# A nanobody against the ribonuclease P protein component

The target was the ribonuclease P protein component from Microthrixaceae.

Target sequence: MPSSQGSRPPVGLTWRLTGRQAFHSLRRAGRKGHSGPVTVISAPSSAARPRVAFALSRKVGTAVTRNLIRRRLRALMSEAEQQGRLPINDYLIVGAPAITTLSYPQLRDHLSAAVRSANRPRSGVAR

Starting nanobody, numbered sequentially along the chain: QVQLVESGGGLVQAGGSLRLSCAASGSISGVIQEGWYRQAPGKQRELVAAINSDGKTFYADSVKGRFTLSRDNAKNTVYLQMNSLKPEDTAVYYCNVVSDDFYWGQGTQVTVSS

Modelled complex:
Amino acid sequence: MPSSQGSRPPVGLTWRLTGRQAFHSLRRAGRKGHSGPVTVISAPSSAARPRVAFALSRKVGTAVTRNLIRRRLRALMSEAEQQGRLPINDYLIVGAPAITTLSYPQLRDHLSAAVRSANRPRSGVAR
Amino acid sequence: QVQLVESGGGLVQAGGSLRLSCAASGSISGVIQEGWYRQAPGKQRELVAAINSDGKTFYADSVKGRFTLSRDNAKNTVYLQMNSLKPEDTAVYYCNVVSDDFYWGQGTQVTVSS
């Protein structure tokens, strides 16, 4: 695997979940995974790339705080995609207020666990 | 430990075809998605094609209509049929499987001469 040191996520990755129907479908029918203050909802994507949206209520903190968390989450999702660890799906990342207490490595661990849980296949799928 | 082994790479003239294969040495349970990435010299690794557990496929725009991804569950193998090859397709091609863990093959070189 390429080293993450000295590498940046590619510019132009699909980062926004577009379309109100896609967003509503995700919330209604998506599969959920949880880890600490991080919840990930995952659903099949219509795009050939992962699409990501964020739900951070005002209870999480100020707009500045929420933007910082959103930036960190976006960076972590891009890292996962570049490393081949992120299946092509639509993702909604929901943060509970305690998300502000996490260090970057803690956030990475919780996000990774929540993503894995949300994408876990139902029983019987093997290769 | 389960290993992914790519084969089918090589040198081909522009306009030609190659078929890449990715075989797993053992069973991988809980597969979410599998497919192919490629990396050309001096460039970042990019997705080429992927297939999820329900059979839906995804292709990079640069290969749509030319490459076809397929899976043979009986042989535990994923294939990438590459038609109408161009010099810009020259790269090392890597097989990837995502489950509770993630797996990469060693890579196979594809070189397309003009």

All structures and binding effects here come from computation, not measurement.

## The CDR1 and CDR3 loops

The first mutant carried Q33L in CDR1, where Gln33 had rested against the target's Pro87 and Ile88 and hydrogen-bonded to the Ile88 backbone. Once Q33L was introduced, the nanobody was predicted to bind far more weakly. No reliable bound structure emerged. Leucine has no side-chain amide, so losing the hydrogen bond is a likely cause.

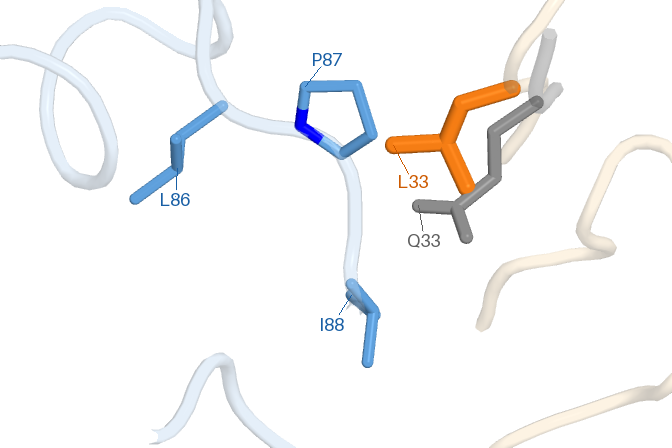
Q33L, with the old side chain in gray, the new one in orange, and the target's Leu86, Pro87 and Ile88 in blue. Each close-up shows one of several predicted models, with close polar atoms joined by dashes; the discussion ignores those that don't recur across predictions.

Next came N96V and F102L in CDR3. Asn96 had grazed the target's Gly84, and Phe102 had lain against its Arg85. Together the changes weakened predicted binding, and the nanobody's placement became uncertain. An amide and an aromatic ring disappeared at once, so neither loss could be blamed alone.

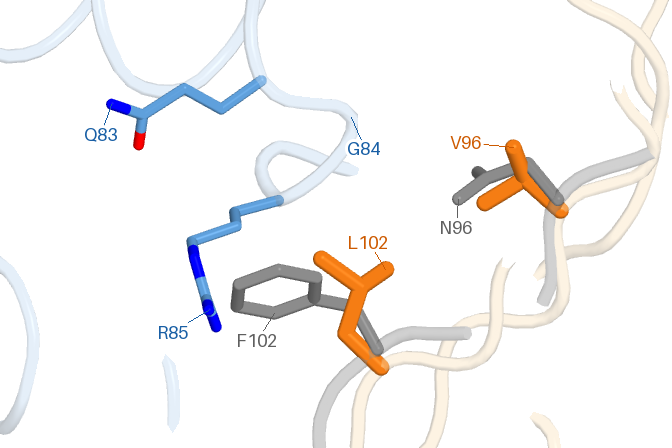
N96V and F102L beside the target's Gln83, Gly84 and Arg85.

S29P replaced a CDR1 serine that only brushed the target's Val125 and Ala126. The prediction: essentially no change in binding. Proline kept those light contacts, and the binder's Phe58 gained one with the target's Ala47. This peripheral position apparently tolerated a stiffer backbone, but the change was not kept.

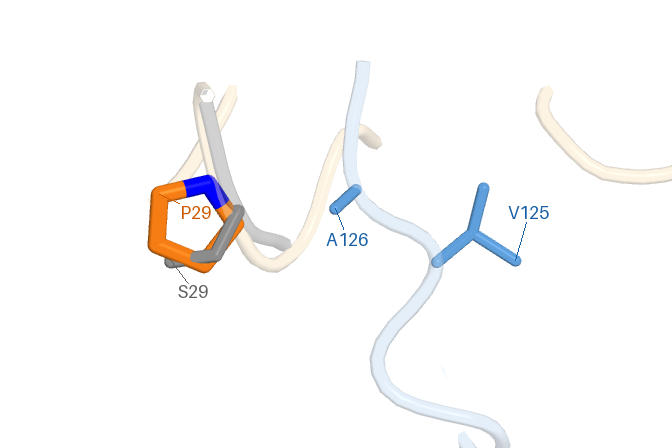
S29P near the target's Val125 and Ala126.

G30S added a side chain to Gly30, which had shared a backbone hydrogen bond with the target's Val125. With serine in place, the nanobody became a much weaker binder in the model. It had no dependable pose, so the contacts could not explain why so small an addition cost so much.

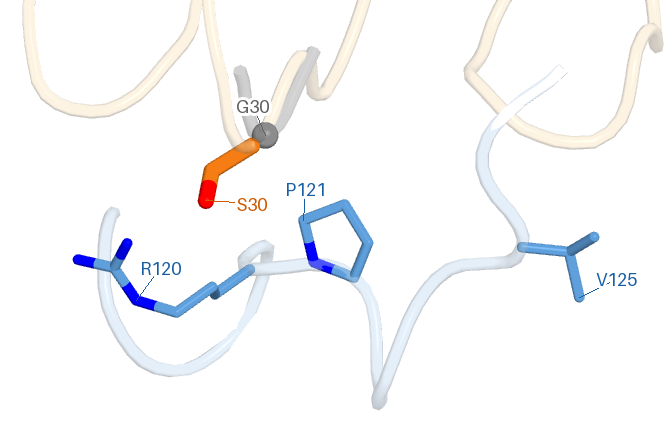
G30S with the target's Arg120, Pro121 and Val125.

I28K altered Ile28, whose backbone had hydrogen-bonded to that of Arg127, the target's last residue. The change weakened predicted binding and left the complex poorly defined. Lysine can make the same backbone bond, so the trouble may have been a positive charge near the arginine, or lost hydrophobic support for the loop.

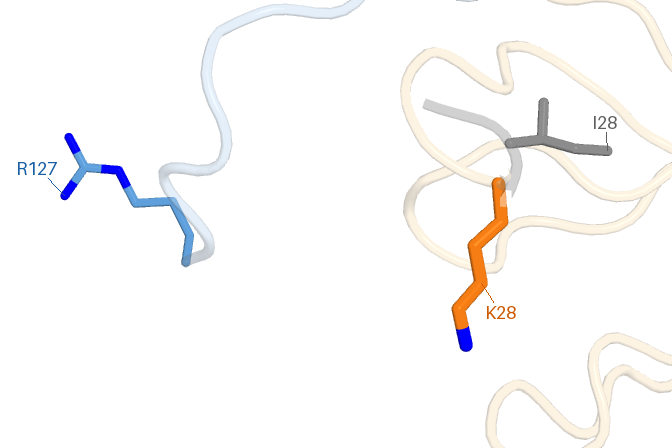
I28K beside the target's Arg127.

## Around the target's Ile88 and Arg127

Q33T and F58S changed two binder residues that leaned on the target's Ile88: Gln33, which also bonded to its backbone and touched Pro87, and Phe58 in CDR2. The computed result: a far worse binder. No convincing pose was found. Threonine is probably too short to reproduce glutamine's hydrogen bond, and serine offers little hydrophobic surface, though their effects were not separated.

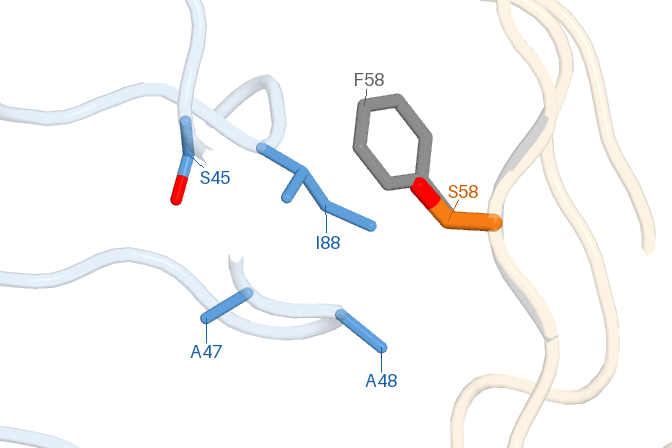
F58S, laid onto the earlier design's pose, with the target's Ser45, Ala47, Ala48 and Ile88.

E34Y replaced the CDR1 glutamate that lay against the target's Arg127 in a salt bridge. Once tyrosine was introduced, expected binding fell steeply, and the nanobody could not be placed with confidence. A bulky neutral ring cannot balance arginine's charge, which suggests that the salt bridge helped anchor the target's tail.

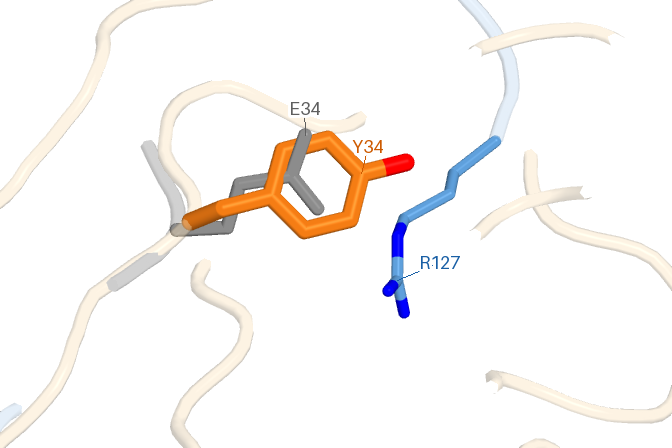
E34Y, laid onto the earlier design's pose, with the target's Arg127.

## The CDR3 and CDR2 loops

D100Q and F102W came together in CDR3, where Asp100 had just reached the target's Arg116 and Phe102 had contacted its Arg85. The pair weakened modelled binding, with no trustworthy structure to inspect. Removing a negative charge near arginines or crowding them with a larger ring could each have contributed.

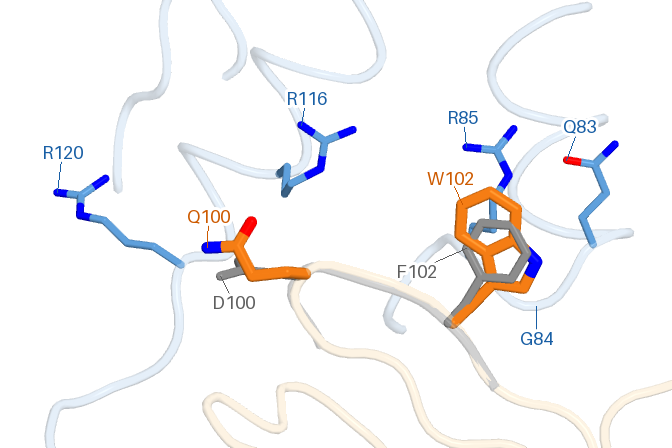
D100Q and F102W with the target's Gln83, Gly84, Arg85, Arg116 and Arg120.

D54A, still made on the starting design, trimmed a CDR2 aspartate that had no persistent contact with the target. The prediction: a better binder, which became the best design so far. Alanine made no lasting contact either, and the binder's Gln33 lost its packing against the target's Ile88. The contacts did not explain the gain, which may have been indirect.

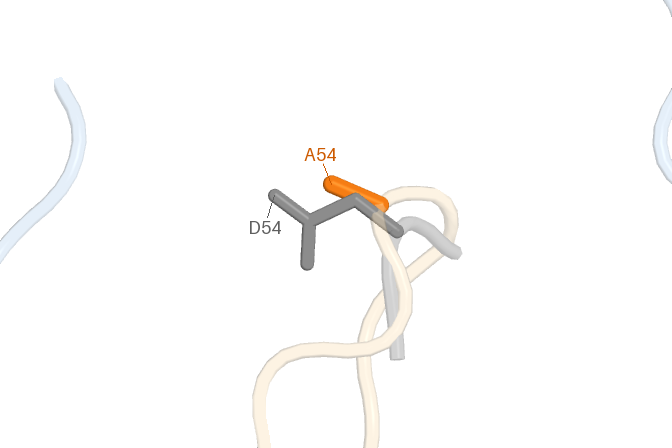
D54A, with no target residue close enough to be drawn.

On top of D54A came V98I and S99A in CDR3. Val98 had touched only the target's Pro87, while Ser99 had no regular partner. With both introduced, the nanobody was predicted to bind more tightly, and this became the best design so far. Ile98 now spanned the target's Gly84, Arg85, Leu86 and Pro87, and Ala99 skimmed its Arg116. Isoleucine's extra carbon plausibly filled space along this loop, although alanine may have shared in the gain.

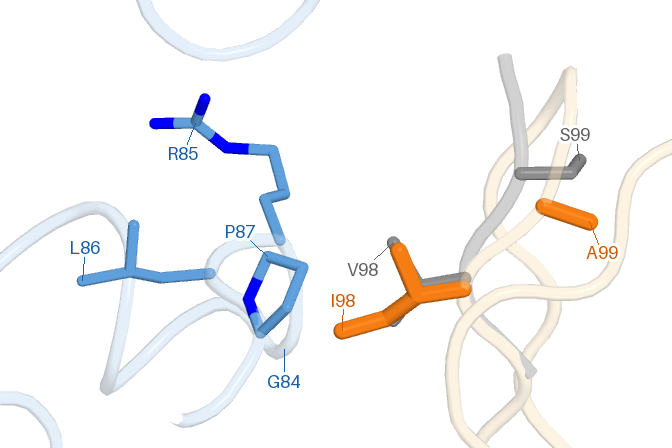
V98I and S99A against the target's Gly84, Arg85, Leu86 and Pro87.

## Facing the target's Ala48 and Gly84

With those three changes carried forward, the next mutant added G30R and F58L. Gly30 had its backbone bond to the target's Val125, and Phe58 now covered the target's Ala48 and Ile88. The two changes weakened predicted binding. Arg30 kept the backbone bond and reached the target's Pro121, so glycine was not strictly required for this pose. Leu58 held Ile88 but lost Ala48, and the binder's framework Tyr37 lost a hydrogen bond to the backbone of the target's Glu81. Reduced coverage by leucine is one possible cause, but the arginine could not be ruled out.

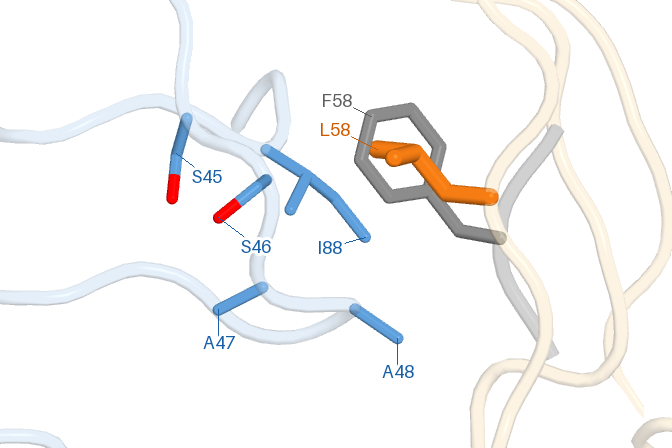
F58L with the target's Ser45 through Ala48 and Ile88.

Y59G and N96E followed. In the best design so far, Tyr59 of CDR2 lightly touched the target's Ala48, while Asn96 sat against its Gly84 and hydrogen-bonded to that backbone. The modelled outcome: a much worse binder. Gly59 made no consistent contact, and Glu96 stayed against Gly84 without the bond. The binder's Ile98 lost the target's Gly84 and Arg85, and the Tyr37 bond went too. A new salt bridge from the binder's Asp100 to the target's Arg120 did not compensate. Charged glutamate cannot donate a hydrogen bond as asparagine does, which may have loosened this patch, while glycine may have destabilized CDR2.

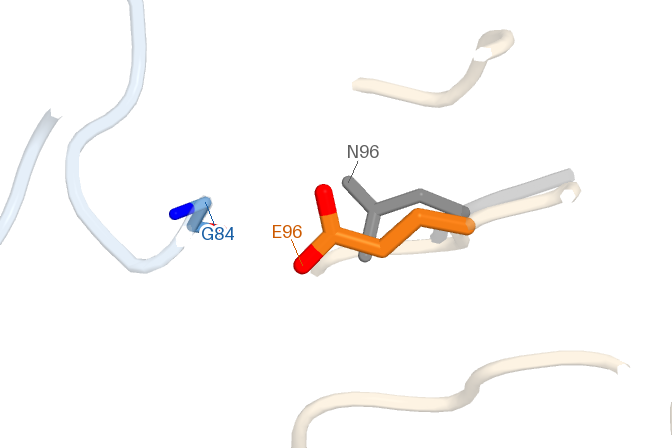
N96E beside the target's Gly84.

S29R and F58I replaced a serine that grazed the target's Val125 and the ring over its Ala48 and Ile88. Once they were introduced, the nanobody was expected to bind more weakly. Both new residues kept those partners, but the binder's Gln33 and Asn96 lost packing against the target's Pro87 and Gly84, respectively, and the Tyr37 bond was absent again. Branched isoleucine may have seated the nanobody differently, or the added charge may have suited the arginine-bearing tail poorly.

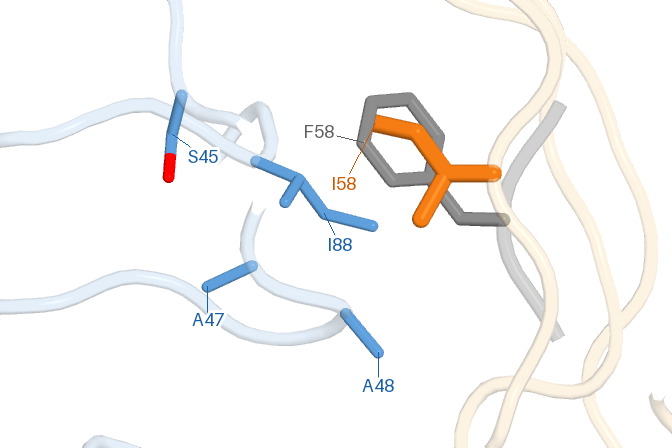
F58I with the target's Ser45, Ala47, Ala48 and Ile88.

## The hydrophobic middle of CDR1

I32V was paired with F102L. Ile32 had nestled among the target's Pro87, Asn119 and Pro121, and Phe102 had met its Arg85 and Arg116. The pair left predicted binding about the same and was not kept. Val32 retained its partners, while Leu102 kept only Arg85. The binder's Asn96 and Trp104 lost packing against the target's Gly84 and Gln83, respectively. The Tyr37 bond also vanished, so its loss alone probably did not explain the earlier declines. The tolerance of leucine here hints that N96V caused the drop when paired with F102L, though the background differed.

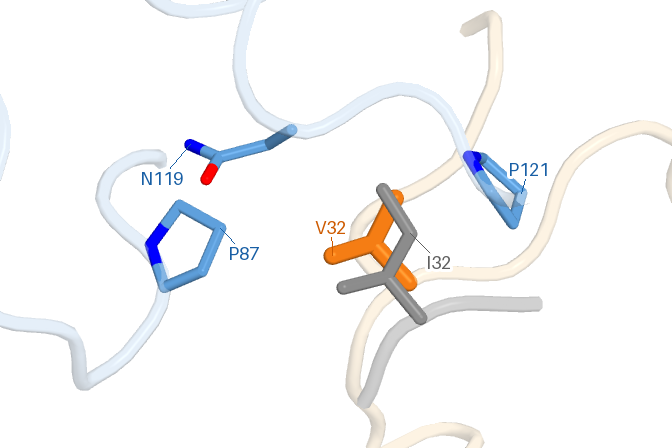
I32V among the target's Pro87, Asn119 and Pro121.

V31I enlarged a valine that had rested on the target's Arg127. The computed effect: no appreciable change in binding, and valine stayed. Ile31 had no stable contact with the target, suggesting that the original packing contributed little.

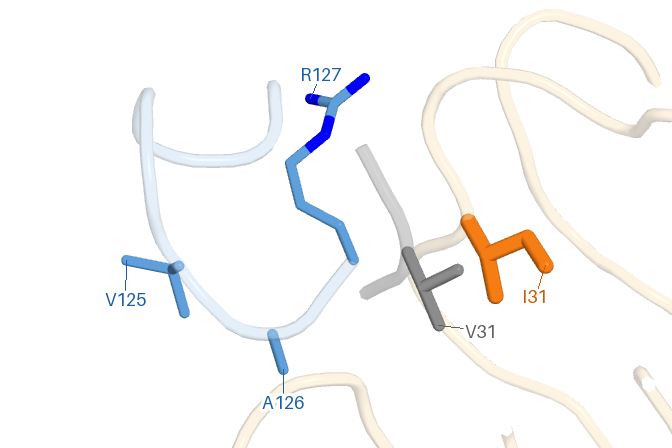
V31I near the target's Val125, Ala126 and Arg127.

## The whole interface

The best design overall carried D54A, V98I and S99A. It had a confidently modelled interface and was predicted to bind far better than the start.

Final sequence: QVQLVESGGGLVQAGGSLRLSCAASGSISGVIQEGWYRQAPGKQRELVAAINSAGKTFYADSVKGRFTLSRDNAKNTVYLQMNSLKPEDTAVYYCNVIADDFYWGQGTQVTVSS

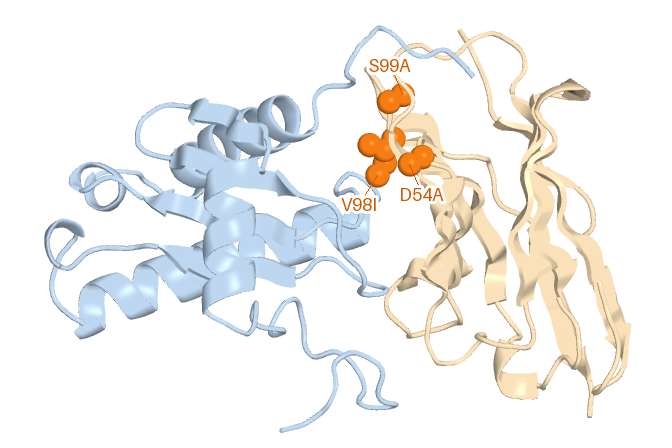
The final complex, with the target in pale blue, the binder in pale orange, and the D54A, V98I and S99A side chains as orange spheres.

The predictions favored a binder that held both the target's C-terminal tail and its Gly84 to Ile88 loop. At the tail, that meant an acidic Glu34 facing the target's Arg127, with backbone hydrogen bonds from the binder's Ile28 and Gly30. Along the loop, it meant amides at binder positions 33 and 96 to bond with the target's backbone, hydrophobic Ile98 alongside small Ala99, and probably aromatic Phe58, although that residue was never changed alone. Away from direct contact, alanine was preferred to aspartate at binder position 54.

Binder positions 29, 31, 32 and 102 tolerated some nonpolar replacements. The predictions argued against giving up the salt bridge or either amide, against replacing Gly30, and, more tentatively, against adding positive charge at binder positions 28 to 30.